# Mutations in a minibinder against the TipAS antibiotic-recognition domain

The target was the TipAS antibiotic-recognition domain-containing protein from Actinomycetes.

Target sequence: MALTLTRLQHVAVCRRLGFASKKEMSGIKLTKEEQKELFGDGFSEEYADEAEQWWGETEAWKQSQRRTSKYTKDDWAEVKAEMDATNAAFASAMTDGAPATSERAMDAAEAHRMHIQNQFYDLTPEGHRNLGDMYVADPRFSKTYEDIKPGMAQYVRDAIHANADRAAGQQS

Starting minibinder: DDDDYDDAEMISEQLEELFEFVPFLFRLKKELGLTDKQVSTMIANALPYFEAEFKDNGVSDSNANFFGQLFMAIFPQ

A model of the two together, with the target as the first chain:
């Protein structure tokens, strides 16, 4: 399947700028003049510090990298089985007509939060709200849920927020 | 099934590439003066690329969807 022009432009820009992984960089050669044009003198500690500041505040990314680098085939099978179970819990709750604010939907959202926390990174109910908002922010993010069941991205987001409201009320 | 095992290995490899690719996106943000929203848009555009790679290599739709959910779960906003 051919990539769209927008996707091709994205990939080409990434490869042109030399920020692609070493694996994707195979065969790409930039002159010193091209490197300077794209990056300036530009891989200075100043640039590295700014990038690290934004990502360095996201302990989740560091935890995920550390944990997943150790995962075996069996670990990935478990991760997938747990994610499939959460998707099924949301989809069945929707099919049965349970509101996104119901205990059933909130329990599915809590299972989703705990799945991420157990497998990838420490995730608070408040941080979970941000993931929920991302799922509905763009159709390309929504697609993974919409492919399971139409309307599911919004349902999941609403269940996540309801669960976070429940957790805030409990003051754990 | 052996096909599910191969899919999991490919998912792990693509996830490792994502972890290398993300610092590149921040450098791109800095060099082009992009906002966090514009970077999020570039990341959203990258997701269909990964999905296409999975289809080209025979990865099941279920496992390609799984990678999409992993991608979103671990990528910070």
């Amino acid at each position: 399947m051919a990539l769209t022009l927008t996707r091709l432009q994205h990939v080409a820009v990434c490869r042109r700028l030399g920020f692609a992984s070493k694996k994707e960089m195979s065969g790409i050669k930039l002159t010193k003049e091209e490197q300077k044009e794209l990056f300036g003198d530009g891989f200075s500690e100043e640039y590295a510090d700014e990038a690290e500041q934004w990502w360095g505040e996201t302990e989740a990314w560091k935890q995920s990298q550390r944990r997943t680098s150790k995962y075996t085939k069996d670990d990935w099978a478990e991760v997938k089985a747990e994610m499939d179970a959460t998707n099924a819990a949301f989809a069945s709750a929707m099919t049965d007509g349970a509101p996104a604010t119901s205990e059933r939907a909130m329990d599915a959202a809590e299972a989703h939060r705990m799945h991420i926390q157990n497998q990838f990174y420490d995730l608070t109910p408040e941080g979970h709200r941000n993931l929920g908002d991302m799922y509905v922010a763009d159709p390309r993010f929504s697609k993974t849920y919409e492919d399971i069941k139409p309307g599911m991205a919004q349902y999941v987001r609403d269940a996540i927020h309801a669960n976070a409201d429940r957790a805030a009320g409990q003051q754990s | 099934d052996d096909d599910d095992y191969d899919d999991a290995e490919m998912i792990s490899e693509q996830l490792e590439e994502l972890f290398e690719f993300v610092p590149f996106l921040f450098r791109l943000k800095k060099e082009l003066g992009l906002t966090d929203k514009q970077v999020s848009t570039m990341i959203a555009n990258a997701l269909p690329y990964f999905e296409a790679e999975f289809k080209d290599n025979g990865v099941s739709d279920s496992n390609a969807n799984f990678f999409g959910q992993l991608f979103m779960a671990i990528f910070p906003q």

All structures and effects described here were computed by a structure prediction model, and real binding may differ.

## Step 1: F26E, N45G, N65K

Mutations F26E, N45G and N65K, one in each binder helix, produced a predicted loss against the starting design, the initial reference. Neither sequence could be placed reliably on the target, so contacts offered no explanation. The mutations were dropped.

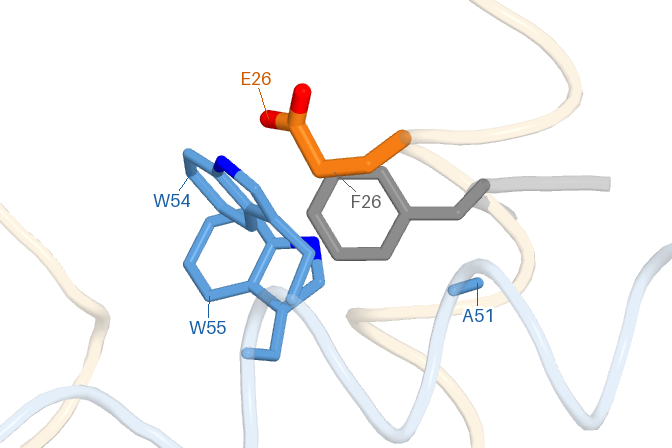
F26E near target Ala51, Trp54 and Trp55, with the old side chain in gray, the new one in orange and target residues in blue. Throughout, dashed lines are the polar contacts of just the one model drawn; the discussion ignores those that don't recur across predictions.

## Step 2: F21A, R27H

With F21A and R27H in helix 1, predicted affinity stayed about level. An aromatic ring and a long cationic side chain were given up, but the binder's position remained uncertain, and the reference stood.

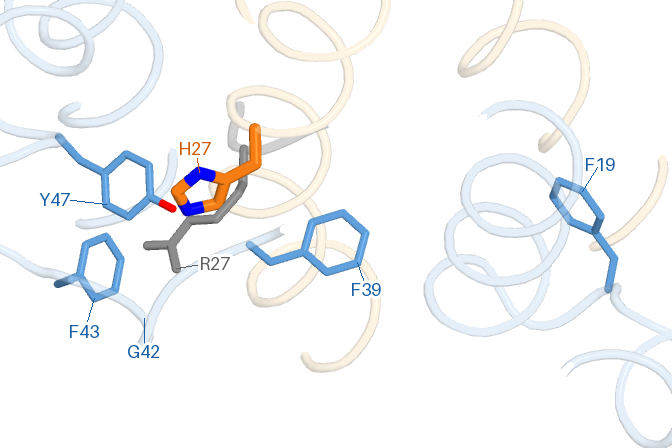
R27H near target Phe39, Phe43 and Tyr47.

## Step 3: L15H, P48V, G68S

L15H, P48V and G68S made no appreciable difference to predicted affinity. Contacts now became discernible: binder Val48 in helix 2 lay against target Arg140, and Ser68 in helix 3 grazed target Thr144, while His15 in helix 1 found no consistent partner. None was retained.

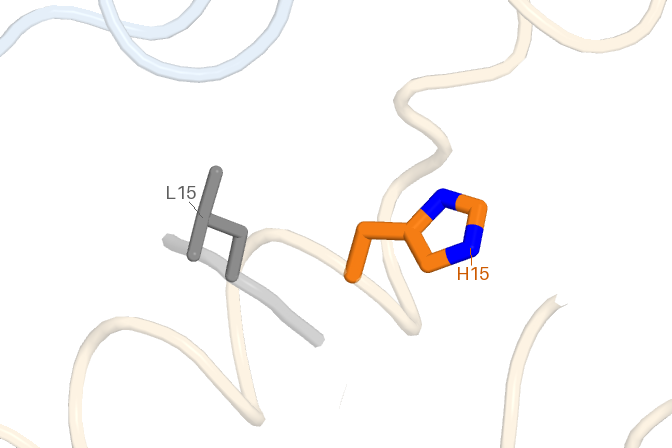
L15H, with the old binder laid onto the new pose and no target residue close enough to draw.

## Step 4: R27K, N65D

Predicted affinity decreased with R27K and N65D. The first preserved a positive charge in helix 1 and the second added a negative one to helix 3. Without a dependable binding mode the cause was unclear, and both were discarded.

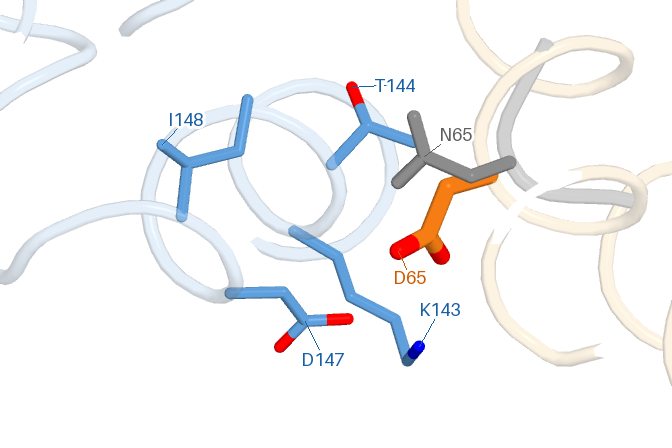
N65D near target Lys143, Thr144 and Asp147.

## Step 5: E20D, L25M, Y49F

E20D and L25M in helix 1, with Y49F in helix 2, brought neither a predicted gain nor a loss. These conservative exchanges left the complex as poorly defined as before and were not kept.

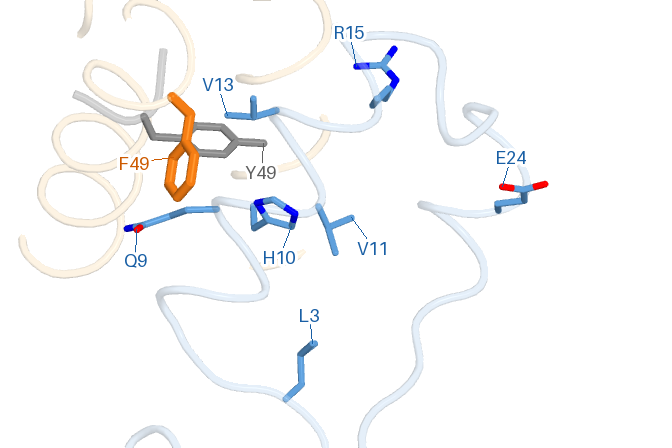
Y49F near target Gln9, His10, Val11 and Val13.

## Step 6: E13R, A52G, P76K

The combination of E13R, A52G and P76K gave a predicted loss. It reversed a charge in helix 1, put flexible glycine into helix 2 and removed a loop proline. The binding mode was still too uncertain to suggest a cause, and the reference was unchanged.

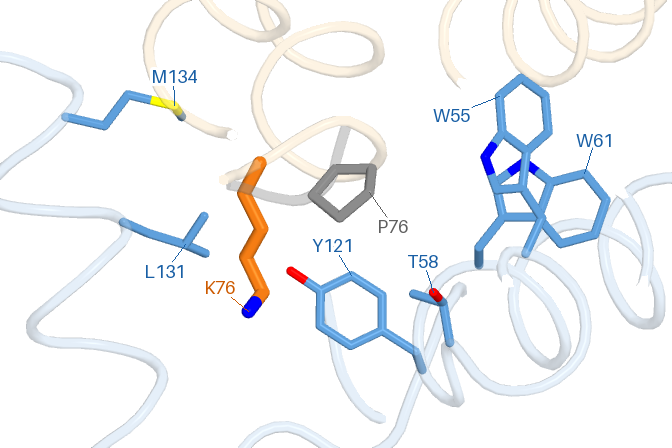
P76K near target Trp61, Tyr121 and Leu131.

## Step 7: V22M, R27I, F66Y

V22M, R27I and F66Y decreased predicted affinity and were set aside. Helix 1 became more hydrophobic and helix 3 acquired a hydroxyl group, but there were no trustworthy contacts to interpret.

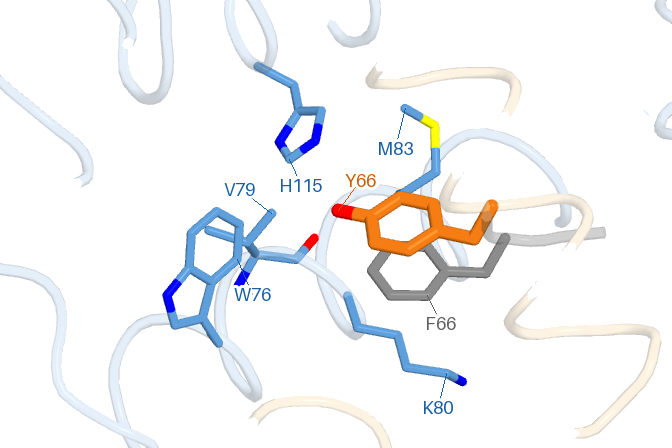
F66Y near target Trp76, Val79, Lys80 and Met83.

## Step 8: Y5D, S12Q

After Y5D and S12Q in helix 1, predicted affinity was essentially unchanged. Binder Asp5 formed a salt bridge with target Lys73, and Gln12 brushed target Thr68, Ser69 and Trp76. The complementary charges brought no net benefit, so the starting design remained the reference.

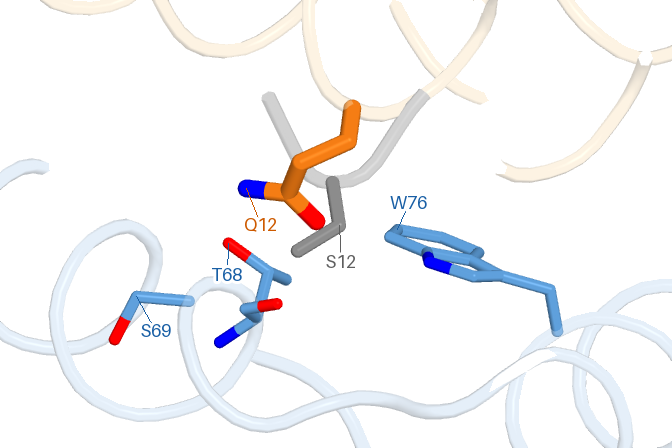
S12Q beside target Thr68, Ser69 and Trp76.

## Step 9: F24V, G68I, M72I

F24V, G68I and M72I yielded a predicted gain. Where the reference had lacked a defined binding mode, binder Ile68 now rested on target Thr144 and Ile72 on target Met134, Tyr135 and Phe141. Val24 in helix 1 only skimmed target Trp55.

The two isoleucines, a turn apart in helix 3, plausibly gave this largely nonpolar patch a matching surface, although no mutation was tested alone. This design became the reference.

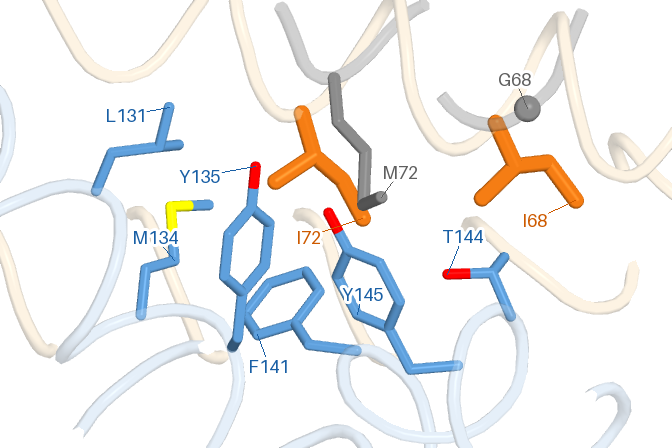
M72I and G68I among target Met134, Tyr135, Phe141 and Thr144.

## Step 10: F19M, A46P

A large predicted loss followed F19M and A46P. Binder Phe19 in helix 1 had sat against target Trp61, Thr68 and Trp76, whereas Ala46 in helix 2 had only grazed target Val13. Afterwards the binder could no longer be placed with confidence. Removing an aromatic ring from between two tryptophans could explain this, as could disrupting a helix with proline. Both mutations were rejected.

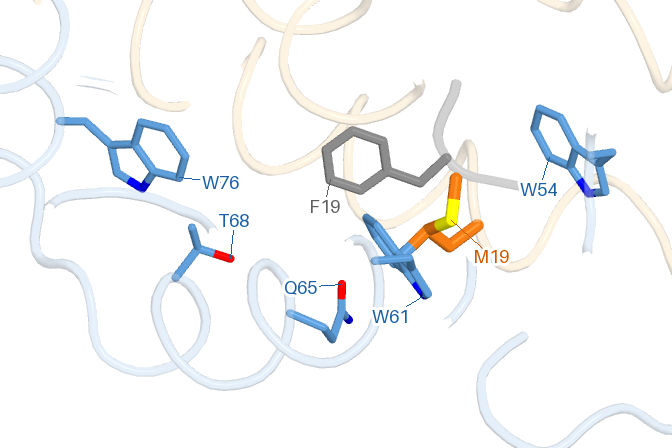
F19M near target Trp61, Thr68 and Trp76.

## Step 11: T41S, M42L

Predicted affinity increased with T41S and M42L in helix 2. Binder Thr41 had had no consistent partner, but Ser41 touched target Phe39 and hydrogen-bonded to its backbone. Residue 42 exchanged target Leu17 for Phe39. The binder moved, and its Pro23 left target Trp61. Pairing a small hydroxyl side chain with a nonpolar neighbour may have suited both the backbone and the ring of Phe39. The pair was carried forward.

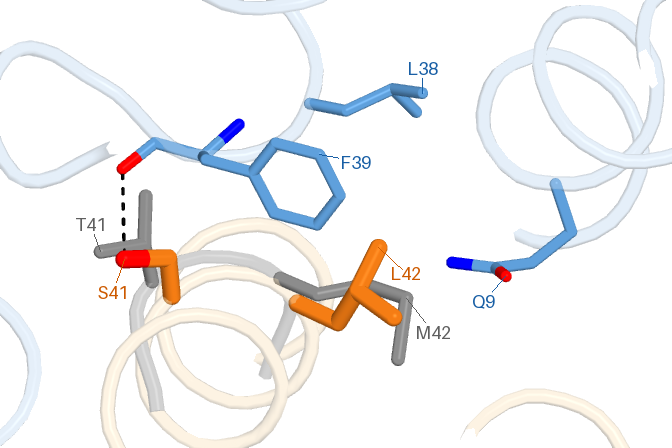
M42L and T41S near target Leu38 and Phe39, with the old binder laid onto the new pose.

## Step 12: S12H, V24E

S12H and V24E in helix 1 resulted in a predicted loss. Binder Ser12 had scarcely reached target Trp76, whereas His12 lay against it and formed a hydrogen bond. Residue 24 had no persistent contact before or after. As the binder repositioned, its Glu9 gained a salt bridge to target Lys73 and its Phe19 reached target Gln65, while its Ile11 left Trp76.

The contacts did not readily explain the loss, though an unpaired charge at Glu24 may have been costly. The reference was kept.

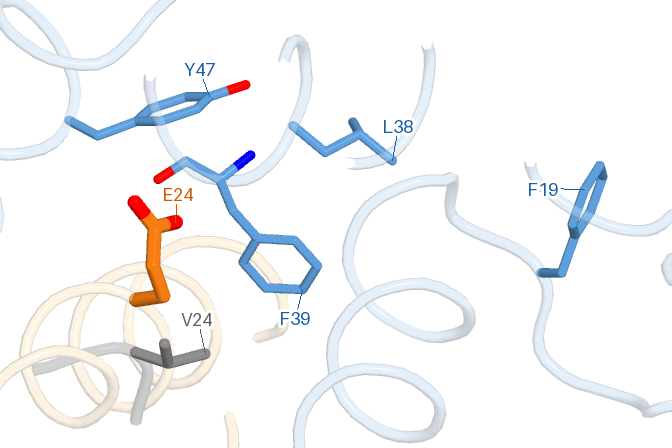
V24E near target Phe19, Leu38, Phe39 and Tyr47.

## Step 13: F21L, R27K, D36F

F21L, R27K and D36F also decreased predicted affinity. In a shifted complex, binder residue 21 lost its contact with target Gln9, while Lys27 reached target Tyr47 where Arg27 had had no regular partner. In helix 2, Phe36 kept the aspartate's contact with target Trp54 and added Glu57. These additions may not have compensated for the ring lost at position 21. None was adopted.

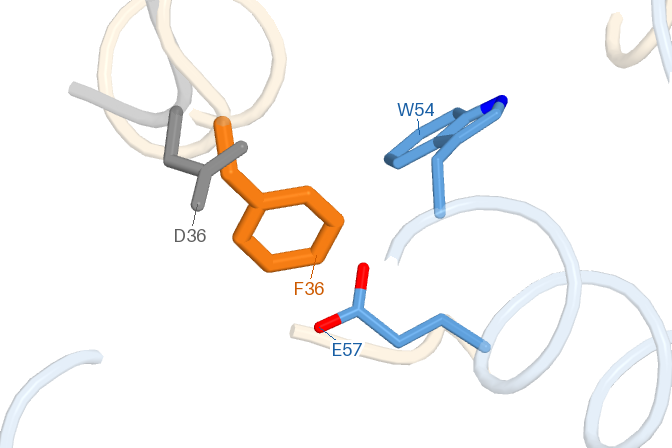
D36F beside target Trp54 and Glu57, with the old binder laid onto the new pose.

## Step 14: A8Y, S12H, I72A

Together, A8Y, S12H and I72A produced a large predicted gain. In helix 1, Ala8 had touched target Lys73, whereas Tyr8 spread across target Trp76, Ala77 and Lys80. His12 again replaced a glancing contact with packing and a hydrogen bond to Trp76, and also met target Ser69. In helix 3, Ala72 retained target Tyr135 and Phe141 but lost Met134.

The binder resettled, bringing its Phe19 against target Ser64 and Gln65 and its Leu47 against Arg140. Binder Ile11, Phe21 and Ser40 parted from target Trp76, Gln9 and Phe141, respectively.

Two rings around Trp76 probably helped, and the smaller residue 72 may have permitted the movement. Since His12 had also featured in the predicted loss of step 12, it could not be credited alone. This design became the reference.

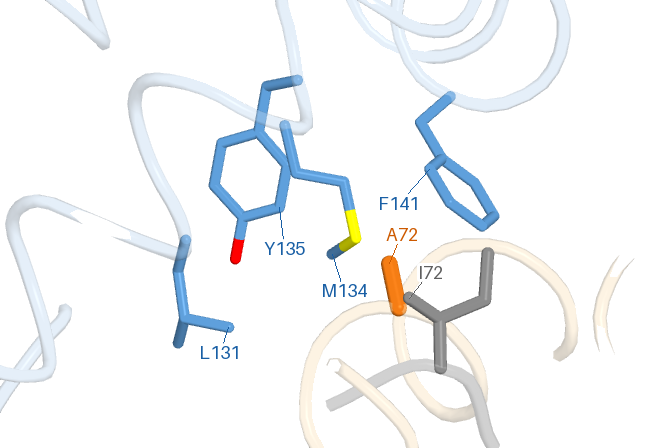
I72A near target Met134, Tyr135 and Phe141.

## Step 15: P23K, N45E, A73I

P23K, N45E and A73I increased predicted affinity. In helix 1, Lys23 lay against target Phe43 and Trp61, where proline had made no lasting contact. Glu45 in helix 2 gave up the asparagine's faint contact with target Arg140. In helix 3, Ile73 preserved the alanine's contact with target Ile116 and its backbone hydrogen bond to Tyr121, while adding packing against Phe120 and Tyr121.

With another shift, binder Phe26 reached target Trp61 and Pro76 reached Ala60, while binder Val22 left Trp55 and Leu47 left Phe141. Isoleucine may have filled the aromatic pocket better, and replacing proline may have regularised helix 1. All three mutations were kept.

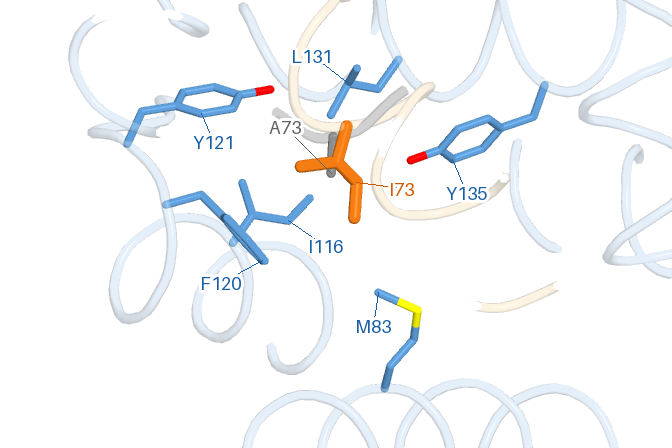
A73I among target Ile116, Phe120 and Tyr121.

## The final design and the target's preferences

The design from step 15 was the best overall, with a confidently modelled interface and a large predicted gain over the start.

Final minibinder: DDDDYDDYEMIHEQLEELFEFVKVLFRLKKELGLTDKQVSSLIAEALPYFEAEFKDNGVSDSNANFFIQLFAIIFPQ

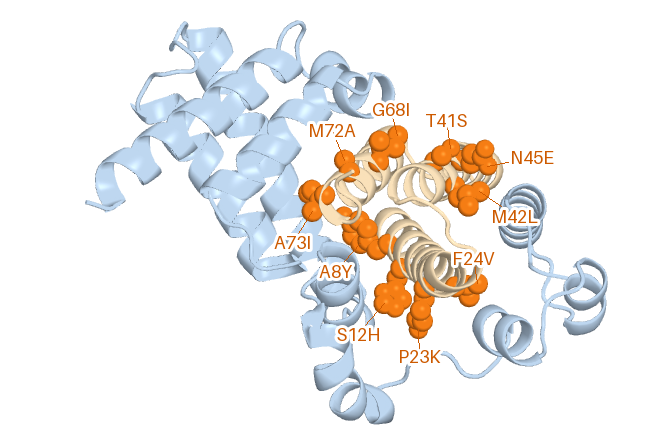
The whole final complex, with the target in pale blue, the binder in pale orange and side chains differing from the start as orange spheres.

The predictions favored an interface carried mainly by binder helices 1 and 3, although mutations were only ever tested in groups. In helix 1, rings at 8 and 12 and leucine at 15 covered target Trp76. Binder Phe19, Val22, Lys23 and Phe26 gathered around target Trp61, suggesting a need for nonpolar surface, including the long stem of lysine. At the margins, binder Glu9 and Arg27 paired with target Lys73 and Glu37.

In helix 3, the favored side chains were mostly hydrophobic: Phe66 and Leu70 against target Trp76, Ile68 and Phe71 against Phe141, and Ile73 and Ile74 against Phe120. Alanine sufficed at 72, while Gln69 supplied hydrogen bonds to target Asn87 and Thr144. Helix 2 contributed less, through Ala44 and Leu47 at target Arg140.

On the same grouped evidence, the predictions argued against replacing binder Phe19, putting proline within helix 2, or placing an acid at 24, where valine finally met target Leu38. No combination that replaced Arg27 gave a predicted gain.